Substitutions at the interface of a minibinder with a DUF6482 family protein

The starting design was a helical minibinder of 86 residues, modeled with its second and third helices lying against a DUF6482 family protein from Marinobacter.

Target sequence: MRITLEELRQAANVTIERVDILSLEGQRYMATLYMGGRGQVLSDDHGQTLLFRSSWEIKDTLAVFEPQRLVIIHPSAYNEMIGMDPAPVPPLSIDLQRRKS

Starting binder sequence: SLEEIVKYYEKRYRKEAKKFVKEFREEMGGKLDEQDLEIIQQLVDYYLKTFKAALKNHPELSEKEREEVLKKAVRIMKNAVRGVFQ

Predicted structure:
């Protein structure tokens, strides 16, 4: 399931329960929005995943929609360190709480 | 022993992490609050855990190869911290 920013702006009374910010290799980040228990990948108008240069950029872009939670998910990068093997270490999840209050 | 090797490399990693955190705080101009520093510490500890697991699972690695893994682990940790705050 995918959603664009324009579709999100046009939606009435949408509650974003959680944003999962997934850290990808190469300084890339993507966002999955959970609304009504369904995850939708933030995408452009061509159905491609929007890629951001930082988690901060995602946070700023989505701030106007007032998501209830933001979580950054970092994979272990074990295979990047060793060059093989499945990661025996689970991903790190970091809850980003608002600091502007 | 493998345990001694892991302890040695953990100390090396922590030394590099401490140096990086000091430099990053200066780079950010003192704008990092206590919660930001806790997030940074979580990232530092997470990649240390990953690094230690890599060394423990590969006792066959040479000293040269362990040095390469250390360099990669430190680089990955730094990139993760920068990605959260920049």
């Amino acid at each position: 399931m995918r959603i664009t920013l324009e579709e999100l702006r046009q939606a009435a009374n949408v509650t974003i329960e959680r944003v999962d910010i997934l850290s990808l290799e190469g300084q890339r980040y993507m966002a999955t929005l959970y609304m009504g228990g369904r995850g939708q990948v933030l995408s452009d108008d061509h159905g491609q995943t929007l890629l951001f240069r930082s988690s901060w950029e995602i946070k700023d872009t989505l701030a106007v929609f007032e998501p209830q939670r933001l979580v950054i998910i970092h994979p272990s990068a074990y295979n990047e360190m060793i060059g093989m093997d499945p990661a025996p270490v689970p991903p790190l999840s970091i809850d980003l709480q608002r600091r502007k209050s | 022993s493998l345990e001694e090797i892991v302890k040695y490399y953990e100390k090396r990693y922590r030394k590099e992490a401490k140096k990086f955190v000091k430099e990053f705080r200066e780079e950010m101009g003192g704008k990092l609050d206590e919660q930001d520093l806790e997030i940074i510490q979580q990232l530092v500890d997470y990649y240390l855990k990953t690094f230690k697991a890599a060394l423990k699972n590969h006792p066959e690695l040479s000293e040269k190869e362990r040095e390469e893994v250390l360099k990669k682990a430190v680089r990955i940790m730094k990139n993760a911290v920068r990605g959260v705050f920049q």

On binder helix 2, Ile39 and Leu43 met the target's strand residue Ile94, and Tyr46 lay among the proline-rich loops, hydrogen bonding to their backbone. Farther along, the binder gathered around a short target helix bearing Tyr78, Met81 and Ile82, while the end of binder helix 3 reached target Ser55. All structures and binding outcomes described here were computed, not measured. Each variant was built on the running best and compared with it.

For binding to the target, A53V+V84D was predicted to be beneficial. Binder Val84 had touched target Ile72 and made a backbone hydrogen bond to Ser55. Asp84 kept both and added hydrogen bonds to target Tyr29 and His74, whose side chains can donate to a carboxylate. On helix 2, Val53 rested against target Val89, which alanine had only grazed. Either substitution could have supplied the gain, and both entered the running best.

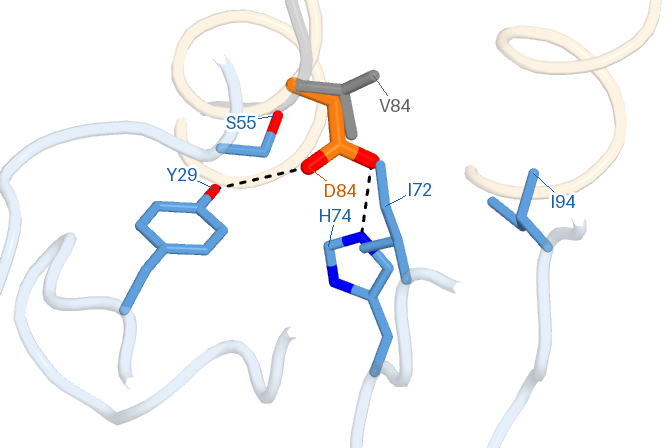
V84D beside target Tyr29, Ser55, Ile72 and His74, with the old side chain gray, the new one orange and target residues blue. The close-ups each come from a single predicted structure, whose polar contacts are dashed; the text counts only contacts that most of the models share.

Modeling suggested that, upon T50N+F85L, the binder gained affinity for the target. Binder Thr50 had bonded to the backbone of target Ser76. Asn50 bonded to Ser76 and to the backbone of Ala77 and Tyr78, while staying against Met81. An amide both donates and accepts hydrogen bonds, which probably suited the exposed backbone at the start of this target helix. Neither residue at binder position 85 made a steady contact. Both substitutions were carried forward.

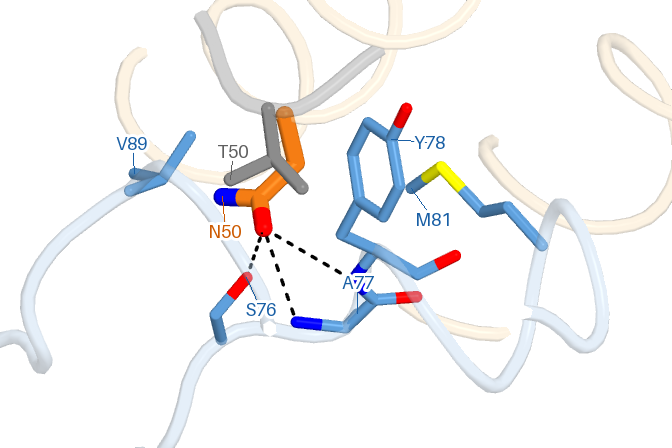
T50N with target Ser76, Ala77, Tyr78, Met81 and Val89.

The prediction for L43F+F51Y was a large reduction in binding. Binder Leu43 had fitted against target His74 and Ile94, and Phe51 against Met81. The variant could not be placed reliably on the target, so its new contacts were unknown. Crowding by the ring at 43 or the added hydroxyl at 51 was plausible, and the pair was discarded.

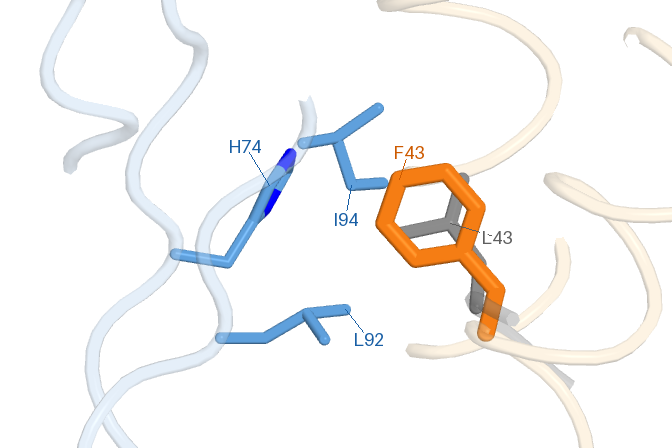
L43F with target His74, Leu92 and Ile94.

For binding, Y46I+K72W was computed to be very harmful, and no dependable complex emerged. Binder Tyr46 had bonded to the backbone of target His74, Ser76 and Pro90 while lying against Pro75, Val89, Pro91 and Leu92. Isoleucine offers neither the hydroxyl nor the flat ring, a likely cause, although replacing the flexible Lys72 beside target Met81 with tryptophan may also have mattered.

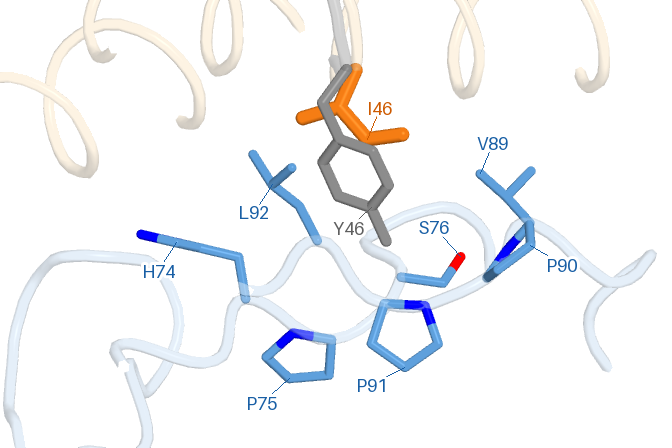
Y46I among target His74, Pro75, Ser76 and Val89 to Leu92.

Upon N57D+D84S, the modeled binder lost much of its affinity, and its placement became uncertain. Binder Asn57 had bonded to target Tyr78, and Asp84 to Tyr29 and His74. Serine is shorter than aspartate and uncharged, so it may have failed to bridge those partners. The new charge at 57 was another possible cause.

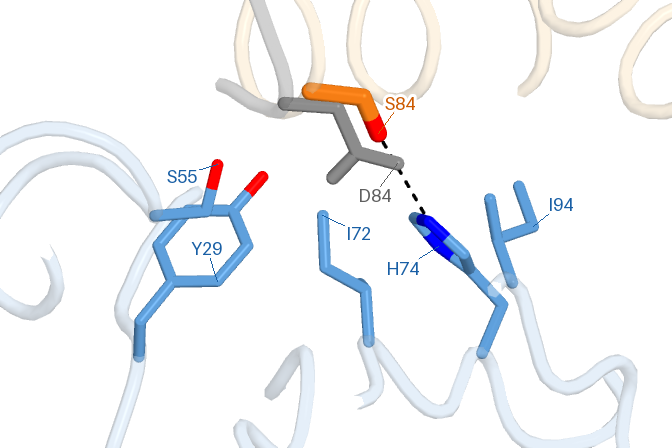
D84S with target Tyr29, Ser55, Ile72 and His74.

The call on A80W+G83V was sharply reduced predicted binding, again without a trustworthy structure. Binder Ala80 had sat just at the edge of target Tyr29 and His74, and Gly83 had made a backbone hydrogen bond with Ser55. Both substitutions added bulk where helix 3 approached the target, and perhaps there was too little room.

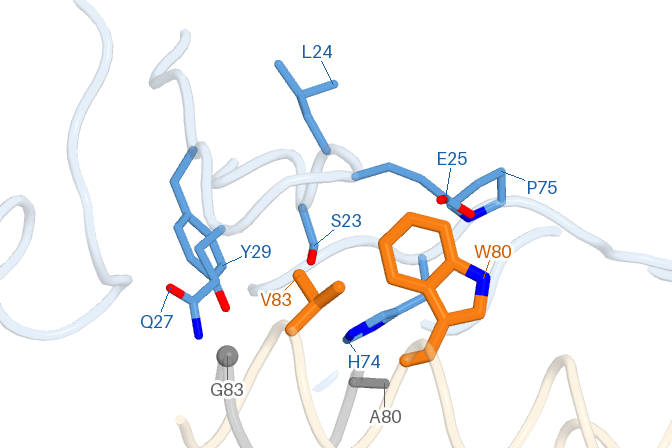
G83V and A80W near target Ser23, Gln27, Tyr29 and His74.

For predicted binding, D36N+L43I was harmful. Binder position 36 had no lasting contact before or after. Ile43 still touched target Ile94 but lost the contact that leucine had made with His74. Isoleucine branches closer to the backbone, so shape, beyond hydrophobicity alone, appeared to matter here. Leu43 stayed.

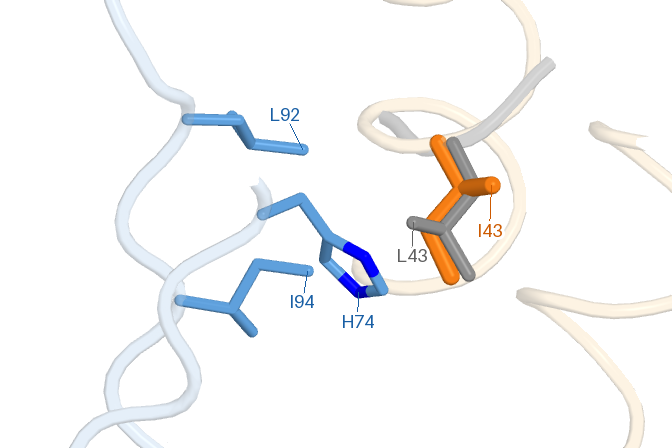
L43I with target His74, Leu92 and Ile94.

Modeling suggested that, upon Y46L+N79S, the binder lost affinity heavily, with no credible binding arrangement. Binder Asn79 had only brushed target Gln27 and Tyr29, whereas Tyr46 was extensively engaged. Leucine, like isoleucine, could not reproduce the tyrosine's side-chain hydrogen bonding or ring contacts with the target prolines, making position 46 the likelier source of the loss.

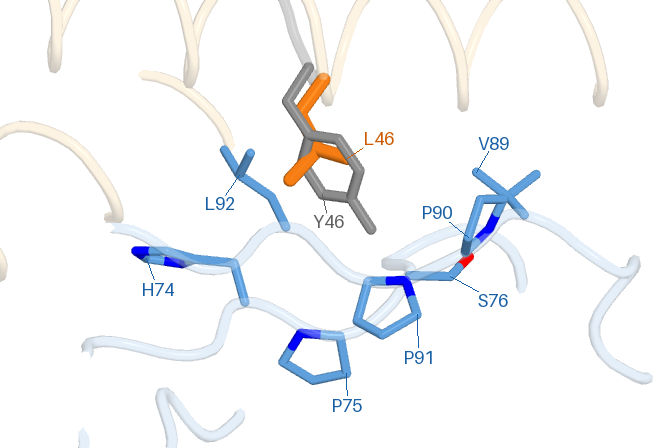
Y46L among target His74, Pro75, Ser76 and Val89 to Leu92.

The prediction for Q35W+V53E was essentially unchanged binding. Binder Trp35 lay against target Arg98, which glutamine had scarcely reached. Glu53 kept valine's contacts with target Tyr78 and Val89 but lost Pro88. Its methylene groups may have stood in for valine at a partly exposed site. Neither substitution was adopted.

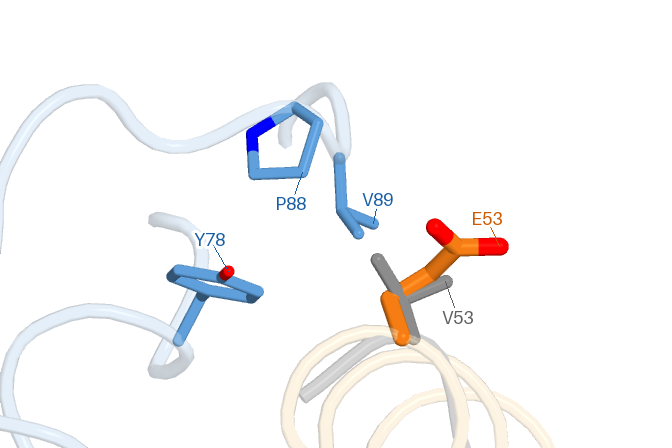
V53E with target Tyr78, Pro88 and Val89.

For binding, K49L+G83D was predicted to be inconsequential. Binder Leu49 touched target Val89 as lysine had. Asp83 gave up glycine's bond with target Ser55 for bonds to Gly26 and Tyr29 and a contact with Gln27. Meanwhile, binder Asp84 lost its bond to Ser55, and Tyr46 its bond to target His74. Gains and losses seemingly balanced, so position 83 could accept a side chain, but the running best stood.

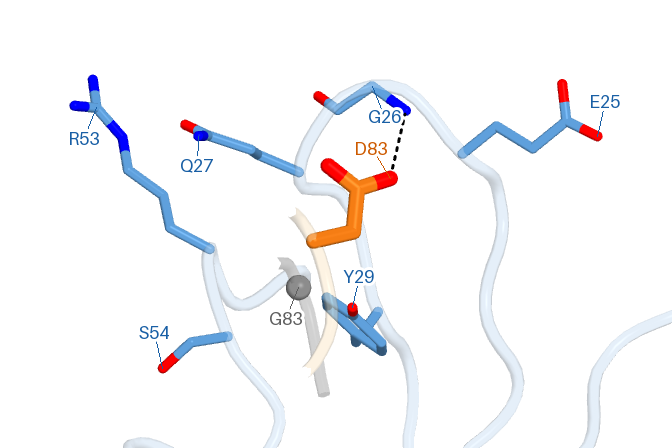
G83D with target Gly26, Gln27, Tyr29 and Ser54.

Upon Q42R+Y47F, the binder gained affinity in the model. Binder Gln42 had hardly reached target Leu92, whereas the longer Arg42 bonded to the backbone of Ser93. Phe47 gave up the tyrosine's hydrogen bond to target His74 but lay against His74, Ala77 and Met81, suggesting that a plain ring suited this largely nonpolar patch. The two contributions could not be separated, and both joined the running best.

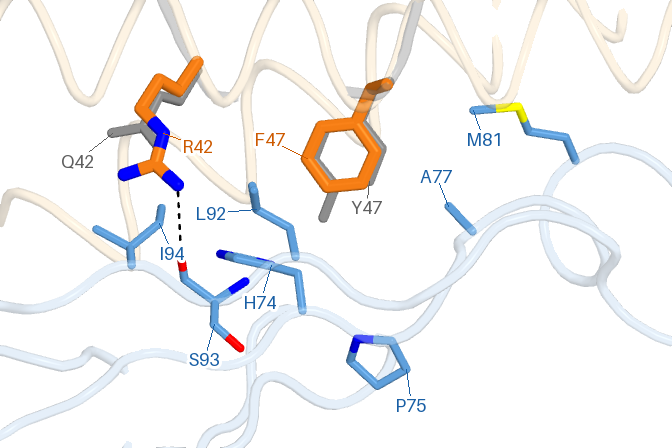
Y47F and Q42R with target His74, Ala77, Met81, Leu92 and Ser93.

The computed call on E4K+A54I was enhanced binding. Binder Ala54 had touched target Tyr78 and Ile82, and Ile54 reached Met81 as well, probably filling more of the hydrophobic face of that helix. Binder Phe47 slipped away from target His74. Position 4, on helix 1, made no steady contact in either form, though an indirect effect of its charge reversal remained possible. Both substitutions were retained.

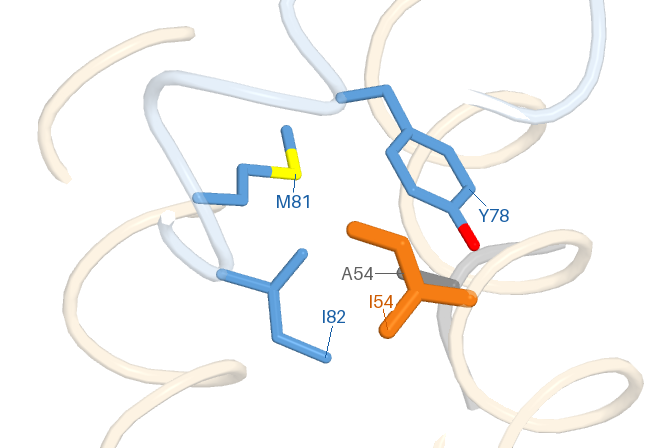
A54I against target Tyr78, Met81 and Ile82.

For binding, Q35H+A80V was predicted to be strongly harmful. Binder His35 gained a bond to the backbone of target Asp95 and a contact with Leu96, where glutamine had held nothing steadily, and Val80 pressed against target His74. However, binder Ile76 lost target Ala77, and Leu85 lost a backbone bond to target Trp56. The larger residue at 80 may have displaced helix 3, outweighing the new contacts.

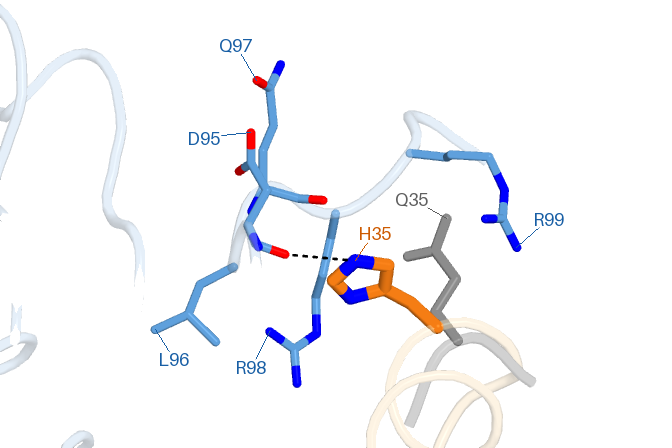
Q35H beside target Asp95 to Arg99.

Modeling suggested that, upon A73V+D84F, the binder lost a great deal of affinity. Binder Val73 touched target Met81 as alanine had. Phe84 spread over target Ser23, Tyr29, Ser55, Ile72 and His74, but forfeited the aspartate's hydrogen bonds to Tyr29 and His74. Binder Leu43 also shifted from target His74 and Ile94 to Leu92. Broader nonpolar contact was apparently a poor exchange for well-matched polar bonds.

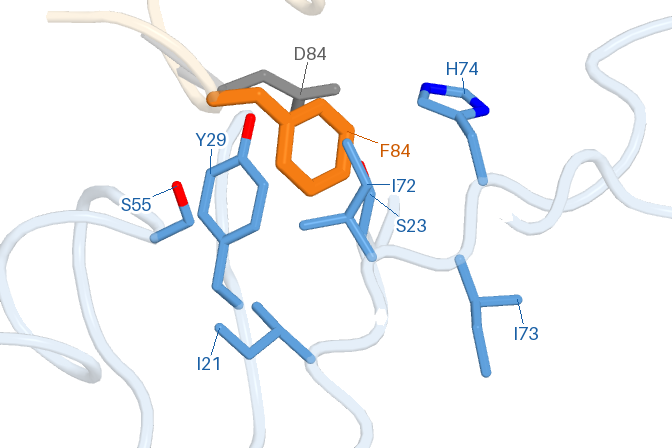
D84F with target Ser23, Tyr29, Ser55, Ile72 and His74.

The prediction for F51V+A73L was little or no effect on binding. Binder Val51 lost the phenylalanine's marginal contact with target Met81, while Leu73 kept alanine's contact with Met81 and added Ala77. Binder Phe47 and Asn50 both lost touch with Met81, so the contacts seemed to be redistributed without net benefit. The pair was not kept.

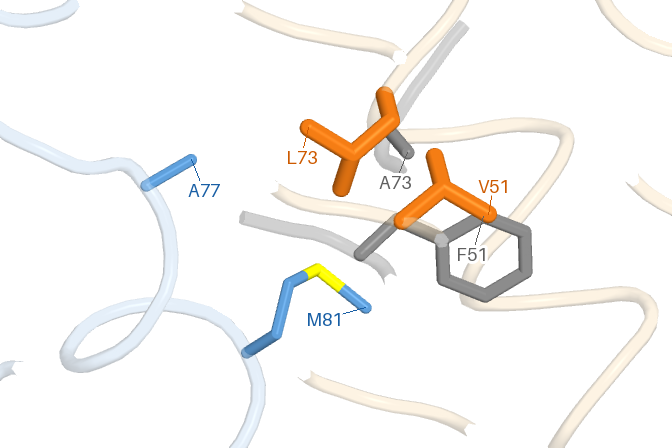
A73L and F51V with target Ala77 and Met81.

For modeled binding, V69W+A80H was severely harmful. Binder Trp69 reached target Met81 and Ile82, where valine had only skimmed Met81. His80 went beyond alanine's faint contacts to bond with target Ser23 and Glu80. Yet binder Tyr46 lost target Pro90, Asn57 lost Tyr78, and Leu61 lost Ile82. The added bulk plausibly disturbed the established fit, in keeping with the earlier enlargements of Ala80.

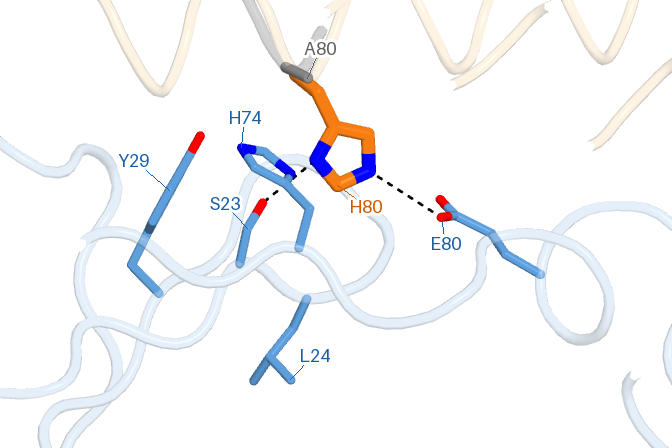
A80H with target Ser23, Tyr29, His74 and Glu80.

Upon K49V+N50Y, the binder was predicted to lose much of its affinity, and it could not be positioned with any certainty. Binder Lys49 had touched target Val89, and Asn50 had bonded along target Ser76 to Tyr78. Since leucine had been tolerated at 49, suspicion fell mainly on Tyr50, whose ring was probably too large for the amide's niche.

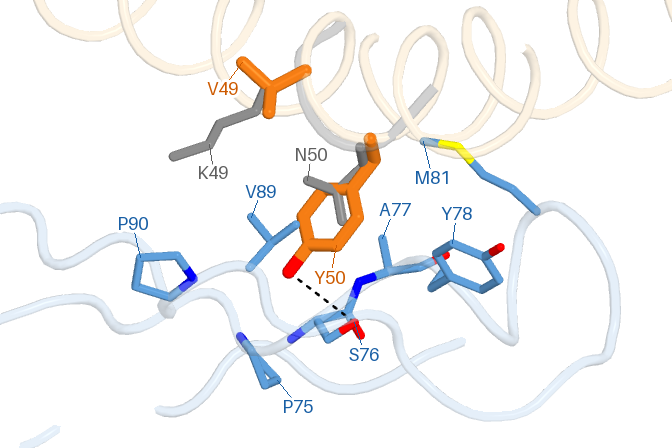
N50Y and K49V near target Ser76, Ala77, Tyr78, Met81 and Val89.

The call on H58W+K72L was greatly reduced predicted binding. Binder Trp58 preserved histidine's bond to target Tyr78 and contact with Ile82, and added Met84. Leu72 touched target Met81 as lysine had. Nearby, binder Asn57 lost its bond to Tyr78, Phe47 lost Met81, and Ile76 lost target Glu80. These changes did not clearly account for so large a decline.

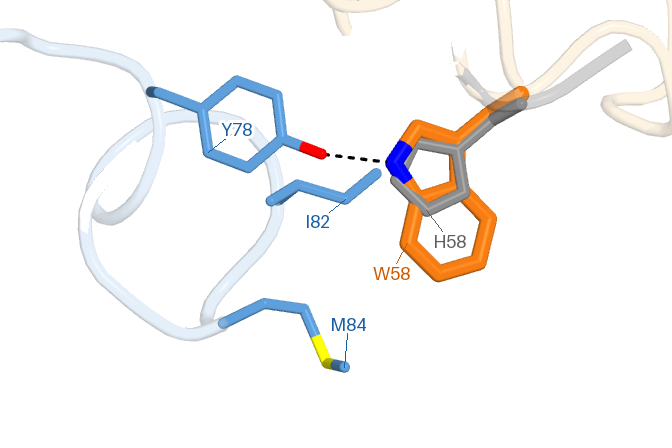
H58W with target Tyr78, Ile82 and Met84.

The best design overall therefore carried E4K+Q42R+Y47F+T50N+A53V+A54I+V84D+F85L. It was predicted to bind far better than the starting design, with a confidently modeled interface.

Final binder sequence: SLEKIVKYYEKRYRKEAKKFVKEFREEMGGKLDEQDLEIIQRLVDYFLKNFKVILKNHPELSEKEREEVLKKAVRIMKNAVRGDLQ

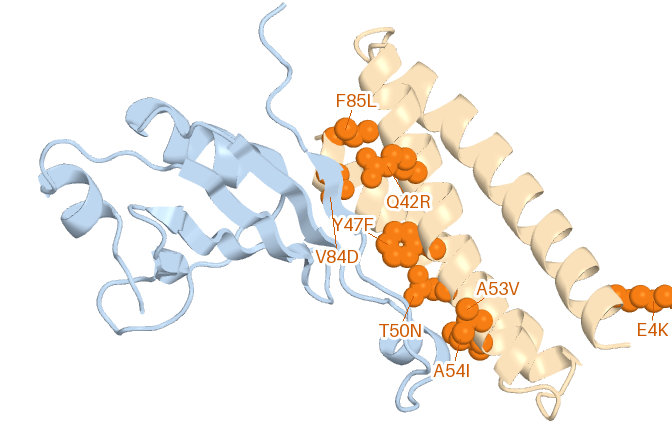
The final complex, with the target pale blue, the binder pale orange and the side chains that differ from the start shown as orange spheres.

Because substitutions came in pairs, the preferences of single positions remained inferences. The predictions favored three polar anchors on the binder: Tyr46 among the target's proline-rich loops, Asn50 against target Ser76 to Tyr78, and Asp84 between target Tyr29 and His74. Around these they favored nonpolar side chains of fitting shape, with Leu43 against target His74 and Ile94, Phe47 against Ala77 and Met81, and Ile54 against Tyr78, Met81 and Ile82. Binder Arg42 usefully reached the backbone of target Ser93, and Asn57 and His58 held target Tyr78, while binder positions 49, 53 and 83 allowed some variation.

The predictions disfavored aliphatic residues at binder position 46, an aromatic ring at 50, serine or phenylalanine at 84, isoleucine or phenylalanine at 43, and every enlargement of Ala80 that was tried. Both variants that replaced Lys72 also fared badly. Extra bulk was favored only where it left the existing hydrogen bonds and close fit largely intact.